Designing a nanobody against a virulence factor domain-containing protein from Pseudomonadota

Target sequence: MPQKIVVYWRDIPSQIIIKRGRNKGKWVLSDRFQKAIDRAAMKAGKAGTDDYVAEWRRVTTECENSDDIQAQAEQEANQYEADYSDTRLKDLVKQGGLEQADA

Starting nanobody, numbered sequentially along the chain: QVQLAETGGGLVQPGGARTLSCAASESDFALYDFGWYRQAPGKPRELVAEITIDGKTKYGDSLKGRFTISRDNAANTVNLQMNNLAPEDTALYYCNADLIHGYIIEEYWGQGTQVTVSS

This is the structural model for those sequences.
Amino acid sequence: MPQKIVVYWRDIPSQIIIKRGRNKGKWVLSDRFQKAIDRAAMKAGKAGTDDYVAEWRRVTTECENSDDIQAQAEQEANQYEADYSDTRLKDLVKQGGLEQADA
Amino acid sequence: QVQLAETGGGLVQPGGARTLSCAASESDFALYDFGWYRQAPGKPRELVAEITIDGKTKYGDSLKGRFTISRDNAANTVNLQMNNLAPEDTALYYCNADLIHGYIIEEYWGQGTQVTVSS
């Protein structure tokens, strides 16, 4: 089974990777995500090199086979683009990159 | 850059067992996914086994539980236990390391170690 890897800084996603053996499809989320990560790091006092680097994490799940794992990575990323509105990213930045337990 | 060194290859009889080891030269060993790949002459390189940073494993379709990958983060080593070896397992076996951390996505390969299964 191929693996879907989502790279996060705290709870803000950055990119989607579909990995099948040595082959990878990759899609970096749009610039608003990178800006949100930068702002959240500043807000949380985690902008120093070691603190910033320590907050990266990955979530790995199994995913369906596809003839085109690069296209699959883009399709998965489009779901993240839709799910993370500008308002949701603004709230994440305000919270230092962390989701609240309830909204 | 991580440096990968495979050991444990050699000549083995059919039905035999062999452990391959991959030593990594990098203190960030725990951040890497590792894998073993093999290539027989005239054939494409194929996945043998993978192990993620959190210890989850995946195996090539044709191996049917004969091979086991493990990692020792304290020793900076990745091992491949191979059991019930057959002539079709004869190949050059490569250690592979994937770094997926933040914005960094990098892949490294060892030089390979030959496993030859003969009567």
């Amino acid at each position: 089974m191929p693996q879907k890897i989502v790279v996060y800084w705290r709870d803000i996603p950055s990119q989607i990777i579909i990995k099948r053996g040595r082959n990878k499809g990759k899609w970096v989320l749009s610039d608003r995500f990178q800006k949100a990560i930068d702002r959240a790091a500043m807000k949380a006092g985690k902008a120093g090199t070691d603190d910033y680097v320590a907050e990266w994490r990955r979530v790995t799940t199994e995913c369906e086979n596809s003839d085109d794992i690069q296209a699959q990575a883009e399709q998965e990323a489009n779901q993240y683009e839709a799910d993370y509105s500008d308002t949701r990213l603004k709230d994440l930045v305000k919270q230092g990159g962390l989701e609240q337990a309830d909204a | 850059q991580v440096q990968l060194a495979e050991t444990g290859g050699g000549l083995v009889q059919p039905g035999g067992a062999r452990t391959l080891s991959c030593a990594a030269s990098e203190s960030d060993f725990a951040l890497y996914d590792f894998g073993w790949y093999r290539q027989a002459p005239g054939k494409p390189r194929e996945l043998v086994a993978e192990i993620t940073i959190d210890g989850k494993t995946k195996y090539g379709d044709s191996l049917k539980g004969r091979f086991t990958i493990s990692r020792d983060n304290a020793a900076n080593t990745v091992n491949l236990q191979m059991n019930n070896l057959a002539p079709e397992d004869t190949a050059l076996y490569y250690c592979n390391a994937d770094l997926i951390h933040g914005y960094i996505i990098e892949e490294y390969w060892g030089q390979g170690t030959q496993v030859t299964v003969s009567s």

All structures and binding outcomes below were computed predictions, and none was measured experimentally.

Mutant 1. T52Y replaced a CDR2 threonine that only grazed target Q3. Taken alone, the mutant was predicted to bind less tightly than the starting design, which remained the working design. It could not be placed reliably on the target, perhaps because the bulky ring lacked room.

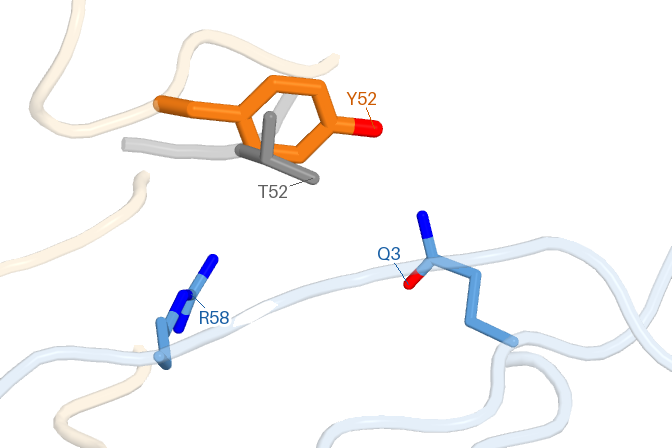
T52Y near target Q3 and R58, with the old side chain gray, the new one orange and target residues blue, as in all close-ups. Throughout, dashed lines are the polar contacts of just the one model drawn; some don't hold up in repeat predictions, and the text doesn't count them.

Mutant 2. H101R changed a CDR3 histidine that hydrogen-bonded to the backbone of target V53. Predicted binding was severely impaired, and the substitution was dropped. No dependable complex emerged. A long, positive side chain probably suited the nonpolar surface of target V53 and W56 poorly.

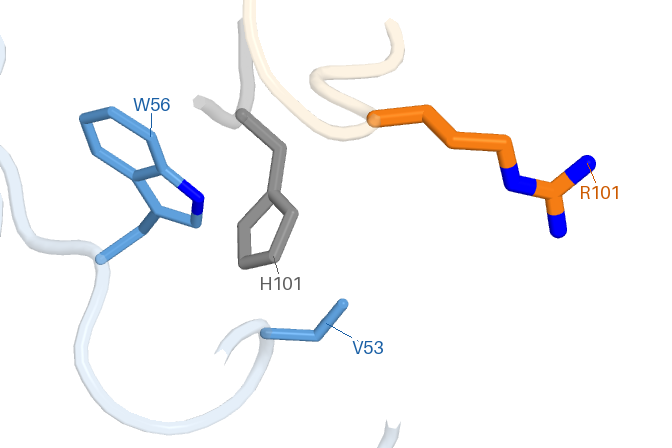
H101R laid onto the earlier design's pose, with target V53 and W56.

Mutant 3. T52Q+I105V changed the same threonine and a CDR3 isoleucine that lay against target I17, K24 and K26. The mutant behaved as an improved binder in the prediction and became the working design. Q52 hydrogen-bonded to target Q3, and V105 kept the isoleucine's partners. Binder Y103 gained contact with target S14 and V28, while binder K58 lost its hydrogen bond to the backbone of target M1. CDR3 may have settled more closely, but neither substitution could be credited separately.

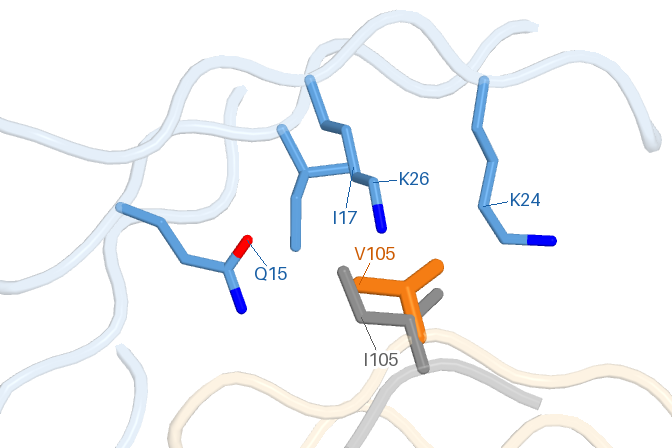
I105V with target Q15, I17, K24 and K26.

Mutant 4. I104V shortened a CDR3 residue that made only slight contact with target Q15. Computed binding held about steady, so the working design kept I104. Valine was just as peripheral, and binder K58 regained its bond to target M1. The deleted methyl group apparently contributed little here.

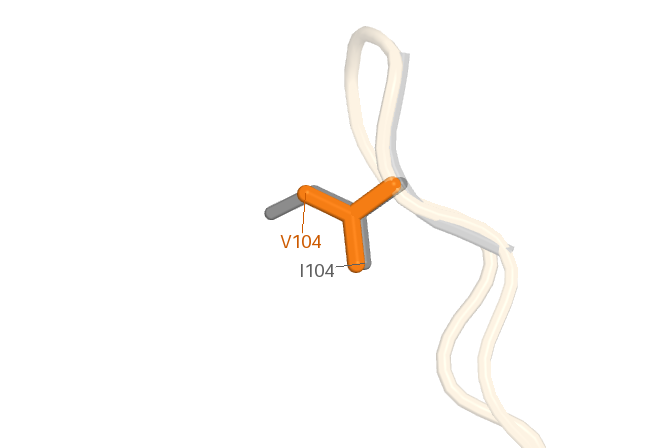
I104V, with no target residue close enough to be drawn.

Mutant 5. I104T+E106A+E107D altered CDR3, where I104 brushed target Q15, E106 had no stable partner and E107 formed a salt bridge with target R22. The mutant was expected to bind about as tightly as the working design and was not adopted. T104 and A106 remained marginal, the shorter D107 lost the bridge and only skimmed target K24, and binder I100 gained contact with that lysine. The bridge seemed dispensable, unless the other changes offset its loss.

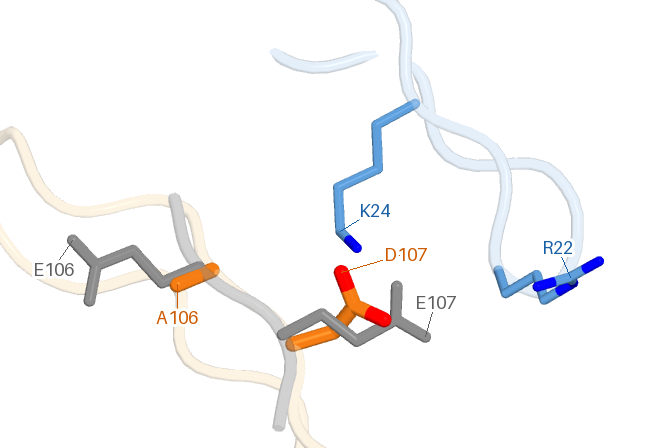
E107D and E106A with target R22 and K24.

Mutant 6. D33R reversed the charge of a CDR1 aspartate that formed a salt bridge with target R58. Modelled binding was badly impaired, and D33 stayed. The binder's position became uncertain, probably because attraction had turned into repulsion beside target R58 and K19.

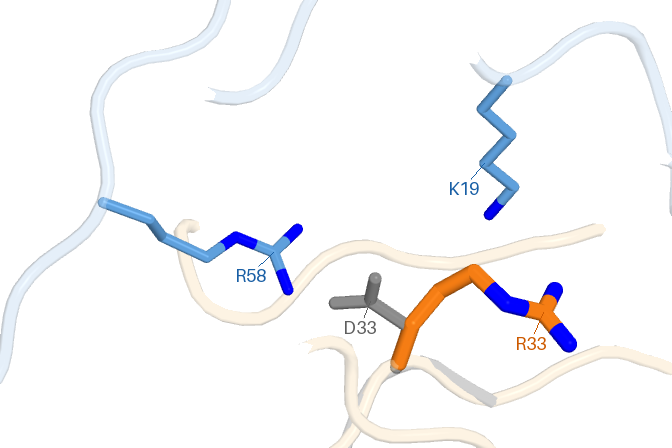
D33R laid onto the earlier design's pose, with target K19 and R58.

Mutant 7. I53V+V105I shortened a CDR2 residue resting on target R58 and restored isoleucine against target I17, K24 and K26. The mutant behaved as a heavily compromised binder in the model and was discarded. V53 of the binder scarcely reached target R58, and I105 kept the same partners. Binder I100 lost target I5, although binder K58 again bonded to target M1. Looser packing was a plausible cause, but the blame could not be divided.

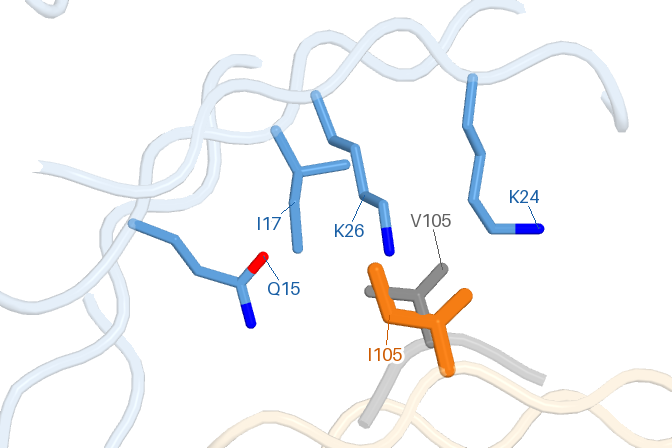
V105I with target Q15, I17, K24 and K26.

Mutant 8. D98G+I100T+V105D changed CDR3 residues facing the target's strands: D98 paired with target K19 and K24, I100 touched target I5, and V105 lay on target I17, K24 and K26. Predicted binding deteriorated sharply, and none was kept. No credible binding arrangement was found. Removing the salt bridges or putting polar groups on the nonpolar patch could each have been responsible.

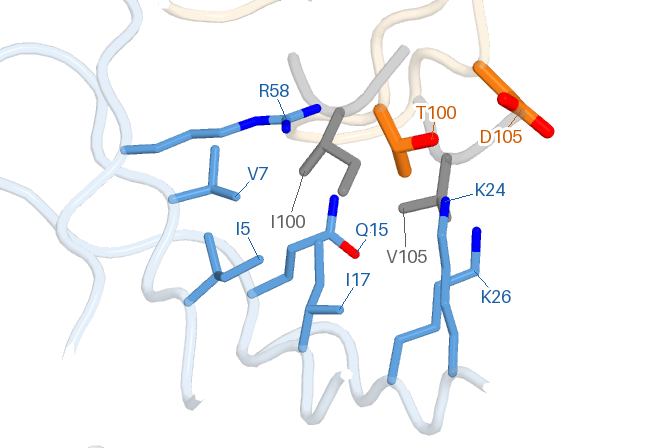
I100T and V105D with target I5, I17, K24, K26 and R58.

Mutant 9. H101V replaced the histidine, which by then rested against target W56. This mutant was predicted to bind more tightly and became the working design. Valine kept the tryptophan contact, binder E50 gained a salt bridge with target R22, and the backbone of binder G102 gained a hydrogen bond to target S14. A nonpolar side chain probably suited W56 better and helped the loop seat.

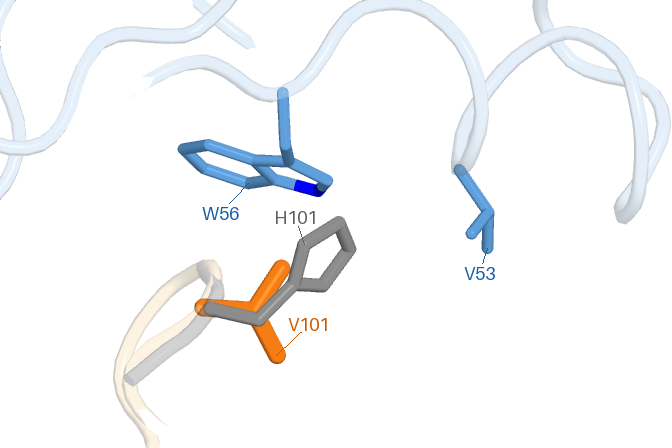
H101V with target V53 and W56.

Mutant 10. I53T+N96D+V101A changed the binder's contacts with target R58, R22 and W56, respectively; that of CDR3 residue N96 was a hydrogen bond. Computed binding was greatly impaired, and the working design stood. The model gave no trustworthy complex. Threonine and alanine both offered less nonpolar surface, which may have outweighed any attraction between the new aspartate and R22.

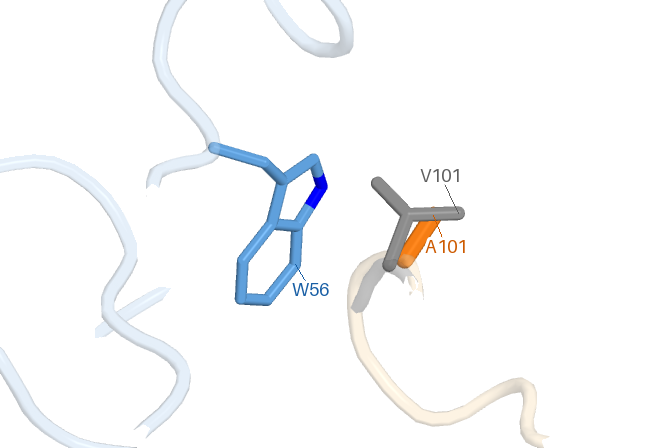
V101A with target W56.

Mutant 11. D98E lengthened the aspartate that now formed salt bridges with target K19, R22 and K24. The mutant behaved as a weaker binder in the prediction, so D98 stayed. Glutamate still paired with the lysines and leaned on K24, but lost R22. Binder E50 and N96 also lost R22, which now lay near the like charge of binder R45. The extra methylene probably upset this network despite preserving the charge.

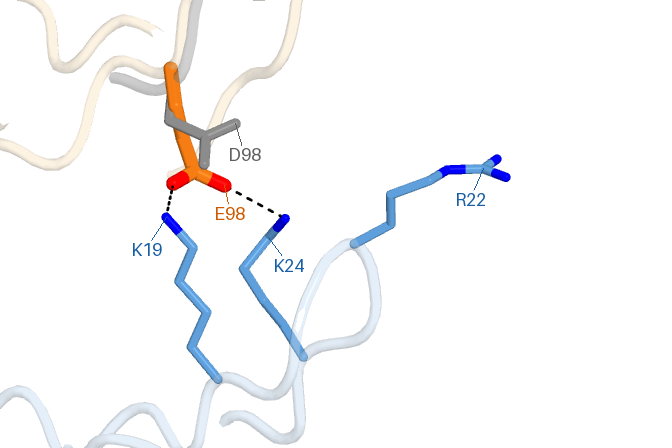
D98E with target K19, R22 and K24.

Mutant 12. E50W replaced a CDR2 glutamate that formed salt bridges with target K19 and R22. Modelled binding deteriorated, and the substitution was rejected. Tryptophan lay against K19, and binder Y37 gained packing and a hydrogen bond at target G21. However, binder N96 and D98 lost R22, which again sat near binder R45. The new contacts apparently could not replace the charge pairing.

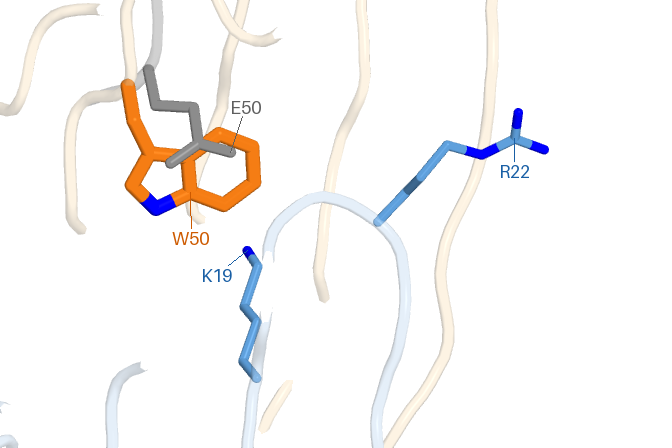
E50W with target K19 and R22.

Mutant 13. N96T+D98A changed the asparagine bonded to target R22 and the aspartate paired with target K19, R22 and K24. The mutant was expected to bind far less tightly and was set aside. Its placement was unresolved. Losing the acid within this basic cluster was a likely cause, although N96T was not tested separately.

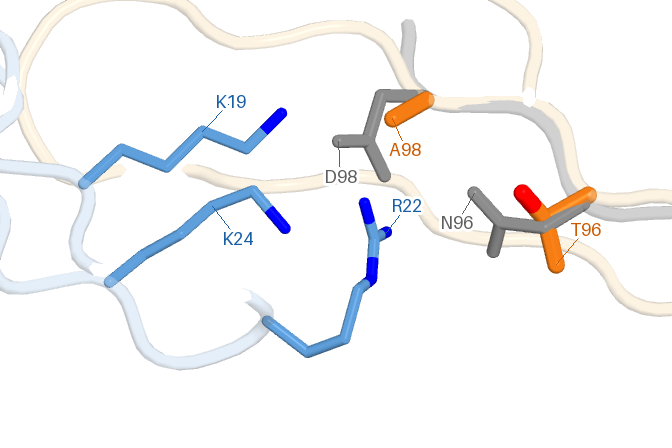
D98A and N96T laid onto the earlier design's pose, with target K19, R22 and K24.

Mutant 14. D33L+Y103M removed the acid paired with target R58 and a CDR3 tyrosine nestled against target S14, V28, Q34 and W56. Predicted binding was severely impaired, and both original residues stayed. No convincing complex formed in the model. Leucine could not make a salt bridge and methionine lacked the broad ring, so either loss might have mattered.

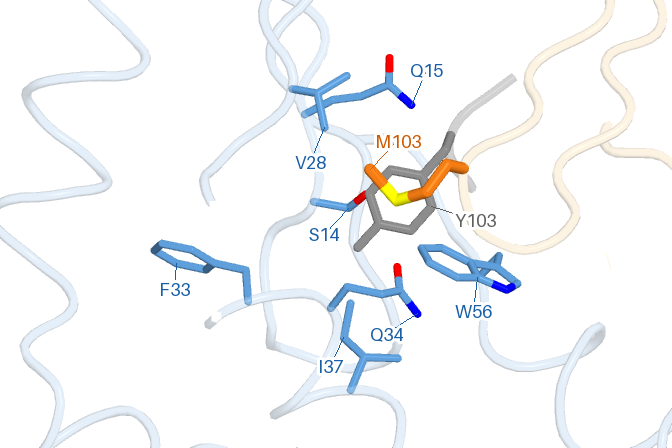
Y103M with target S14, V28, Q34, I37 and W56.

Mutant 15. G102P replaced a CDR3 glycine whose backbone hydrogen-bonded to target S14 and Q15. The mutant behaved as a much poorer binder in the computation and was dropped. It had no well-defined position on the target. Proline lacks an amide hydrogen and restricts the backbone, so it probably disrupted a close fit against the target strand.

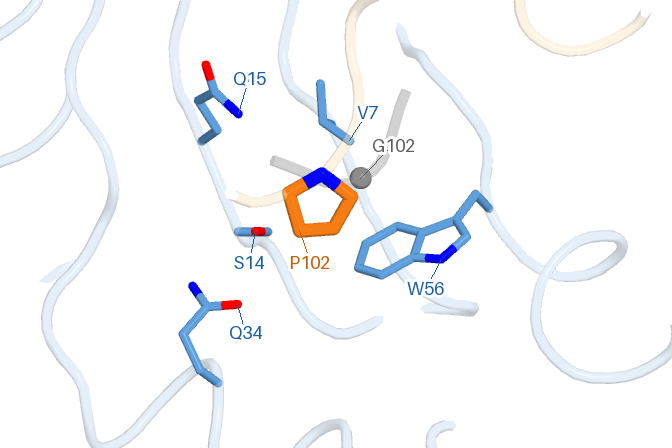
G102P with target V7, S14, Q15 and W56.

Mutant 16. V101F enlarged the residue resting on target W56. Predicted binding improved, and this became the working design. Phenylalanine kept W56 and also reached target V53 in the neighbouring helix. Its ring probably covered more of this nonpolar patch, without histidine's polarity or arginine's charge.

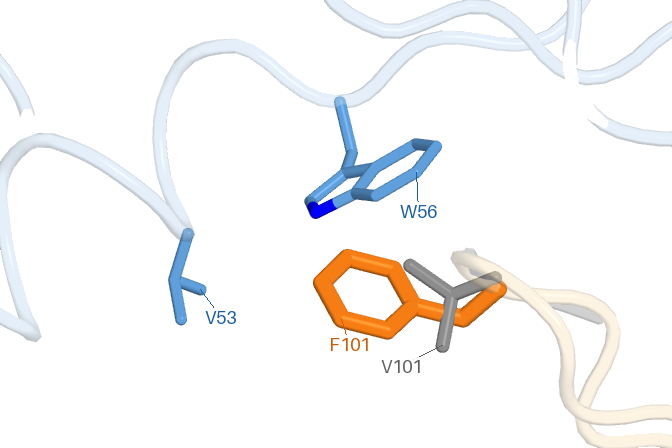
V101F with target V53 and W56.

Mutant 17. Q52T+I53L changed CDR2, where Q52 by then only grazed target Q3 and R58, and I53 lay against R58. The mutant was expected to bind about as tightly as the working design and was not adopted. T52 had no lasting partner, and L53 only brushed R58. Neither the glutamine nor close packing at position 53 seemed essential in this setting.

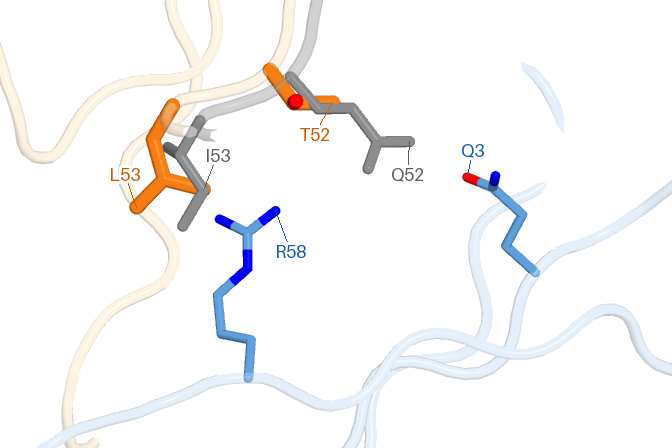
Q52T and I53L with target Q3 and R58.

Mutant 18. Q52T+I53L+I104V repeated that pair and shortened the isoleucine that skimmed target Q15. Computed binding was improved, and this became the working design. T52 and L53 stayed marginal, but the V104 backbone hydrogen-bonded to target Q15, and binder Y103 reached target I37. Comparison with mutant 17 pointed to I104V, which may have let the loop sit closer. Since it was neutral in mutant 4, its benefit apparently depended on the surrounding sequence.

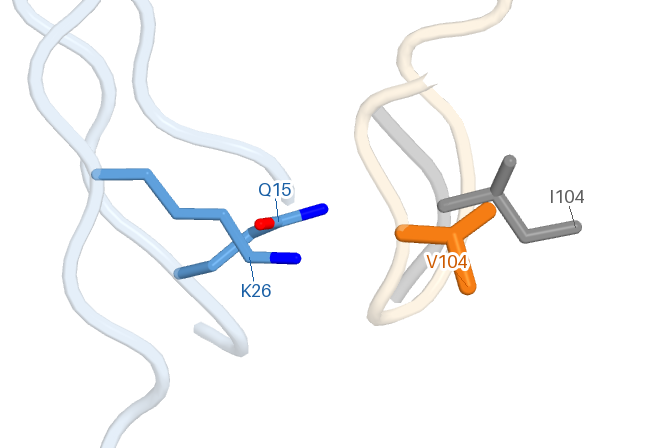
I104V with target Q15 and K26.

Mutant 19. G102E added a side chain to the glycine whose backbone bonded to target S14 and Q15. The mutant behaved as a strongly compromised binder in the prediction and was discarded. E102 kept those bonds and both touched and hydrogen-bonded to target W56, but binder Y103 lost target I37 and binder V104 lost its bond to Q15. As with proline, the site seemed to lack room for a side chain.

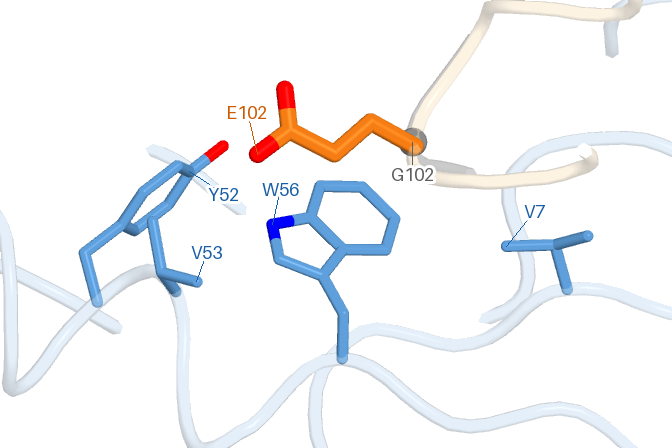
G102E with target V7, Y52, V53 and W56.

The best design was mutant 18, which differed from the start by I53L+H101F+I104V+I105V. It had a confidently modelled interface and was predicted to bind far better than the starting nanobody.

Final sequence: QVQLAETGGGLVQPGGARTLSCAASESDFALYDFGWYRQAPGKPRELVAEITLDGKTKYGDSLKGRFTISRDNAANTVNLQMNNLAPEDTALYYCNADLIFGYVVEEYWGQGTQVTVSS

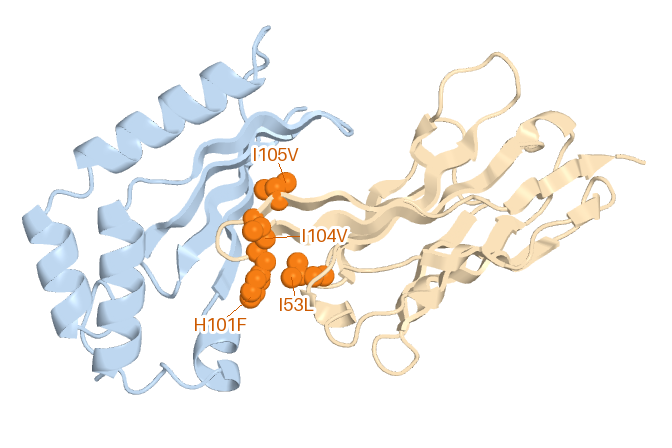
The final complex, with the target pale blue, the binder pale orange and side chains that differ from the start as orange spheres.

The predictions favored an interface carried mainly by CDR3. Binder position 101 wanted a nonpolar side chain, best of those tried a phenylalanine, against target V53 and W56. Glycine at 102 and valine at 104 allowed backbone hydrogen bonds to the target strand at S14 and Q15. Binder Y103 covered target S14, Q34, I37 and W56, while binder I100 and V105 covered the strand surface around target I17, although the evidence for keeping these came from combined substitutions.

The target's basic residues favored acids of suitable length: binder D33 opposite target R58, D98 among target K19, R22 and K24, and E50 beside target R22, supported by binder N96 and Y37. Binder positions 106 and 107 appeared more tolerant. The predictions argued against arginine at binder positions 33 or 101, a bulky ring at 50 or 52, lengthening or removing the acid at 98, and replacing the glycine at 102, even when the replacement made new contacts of its own.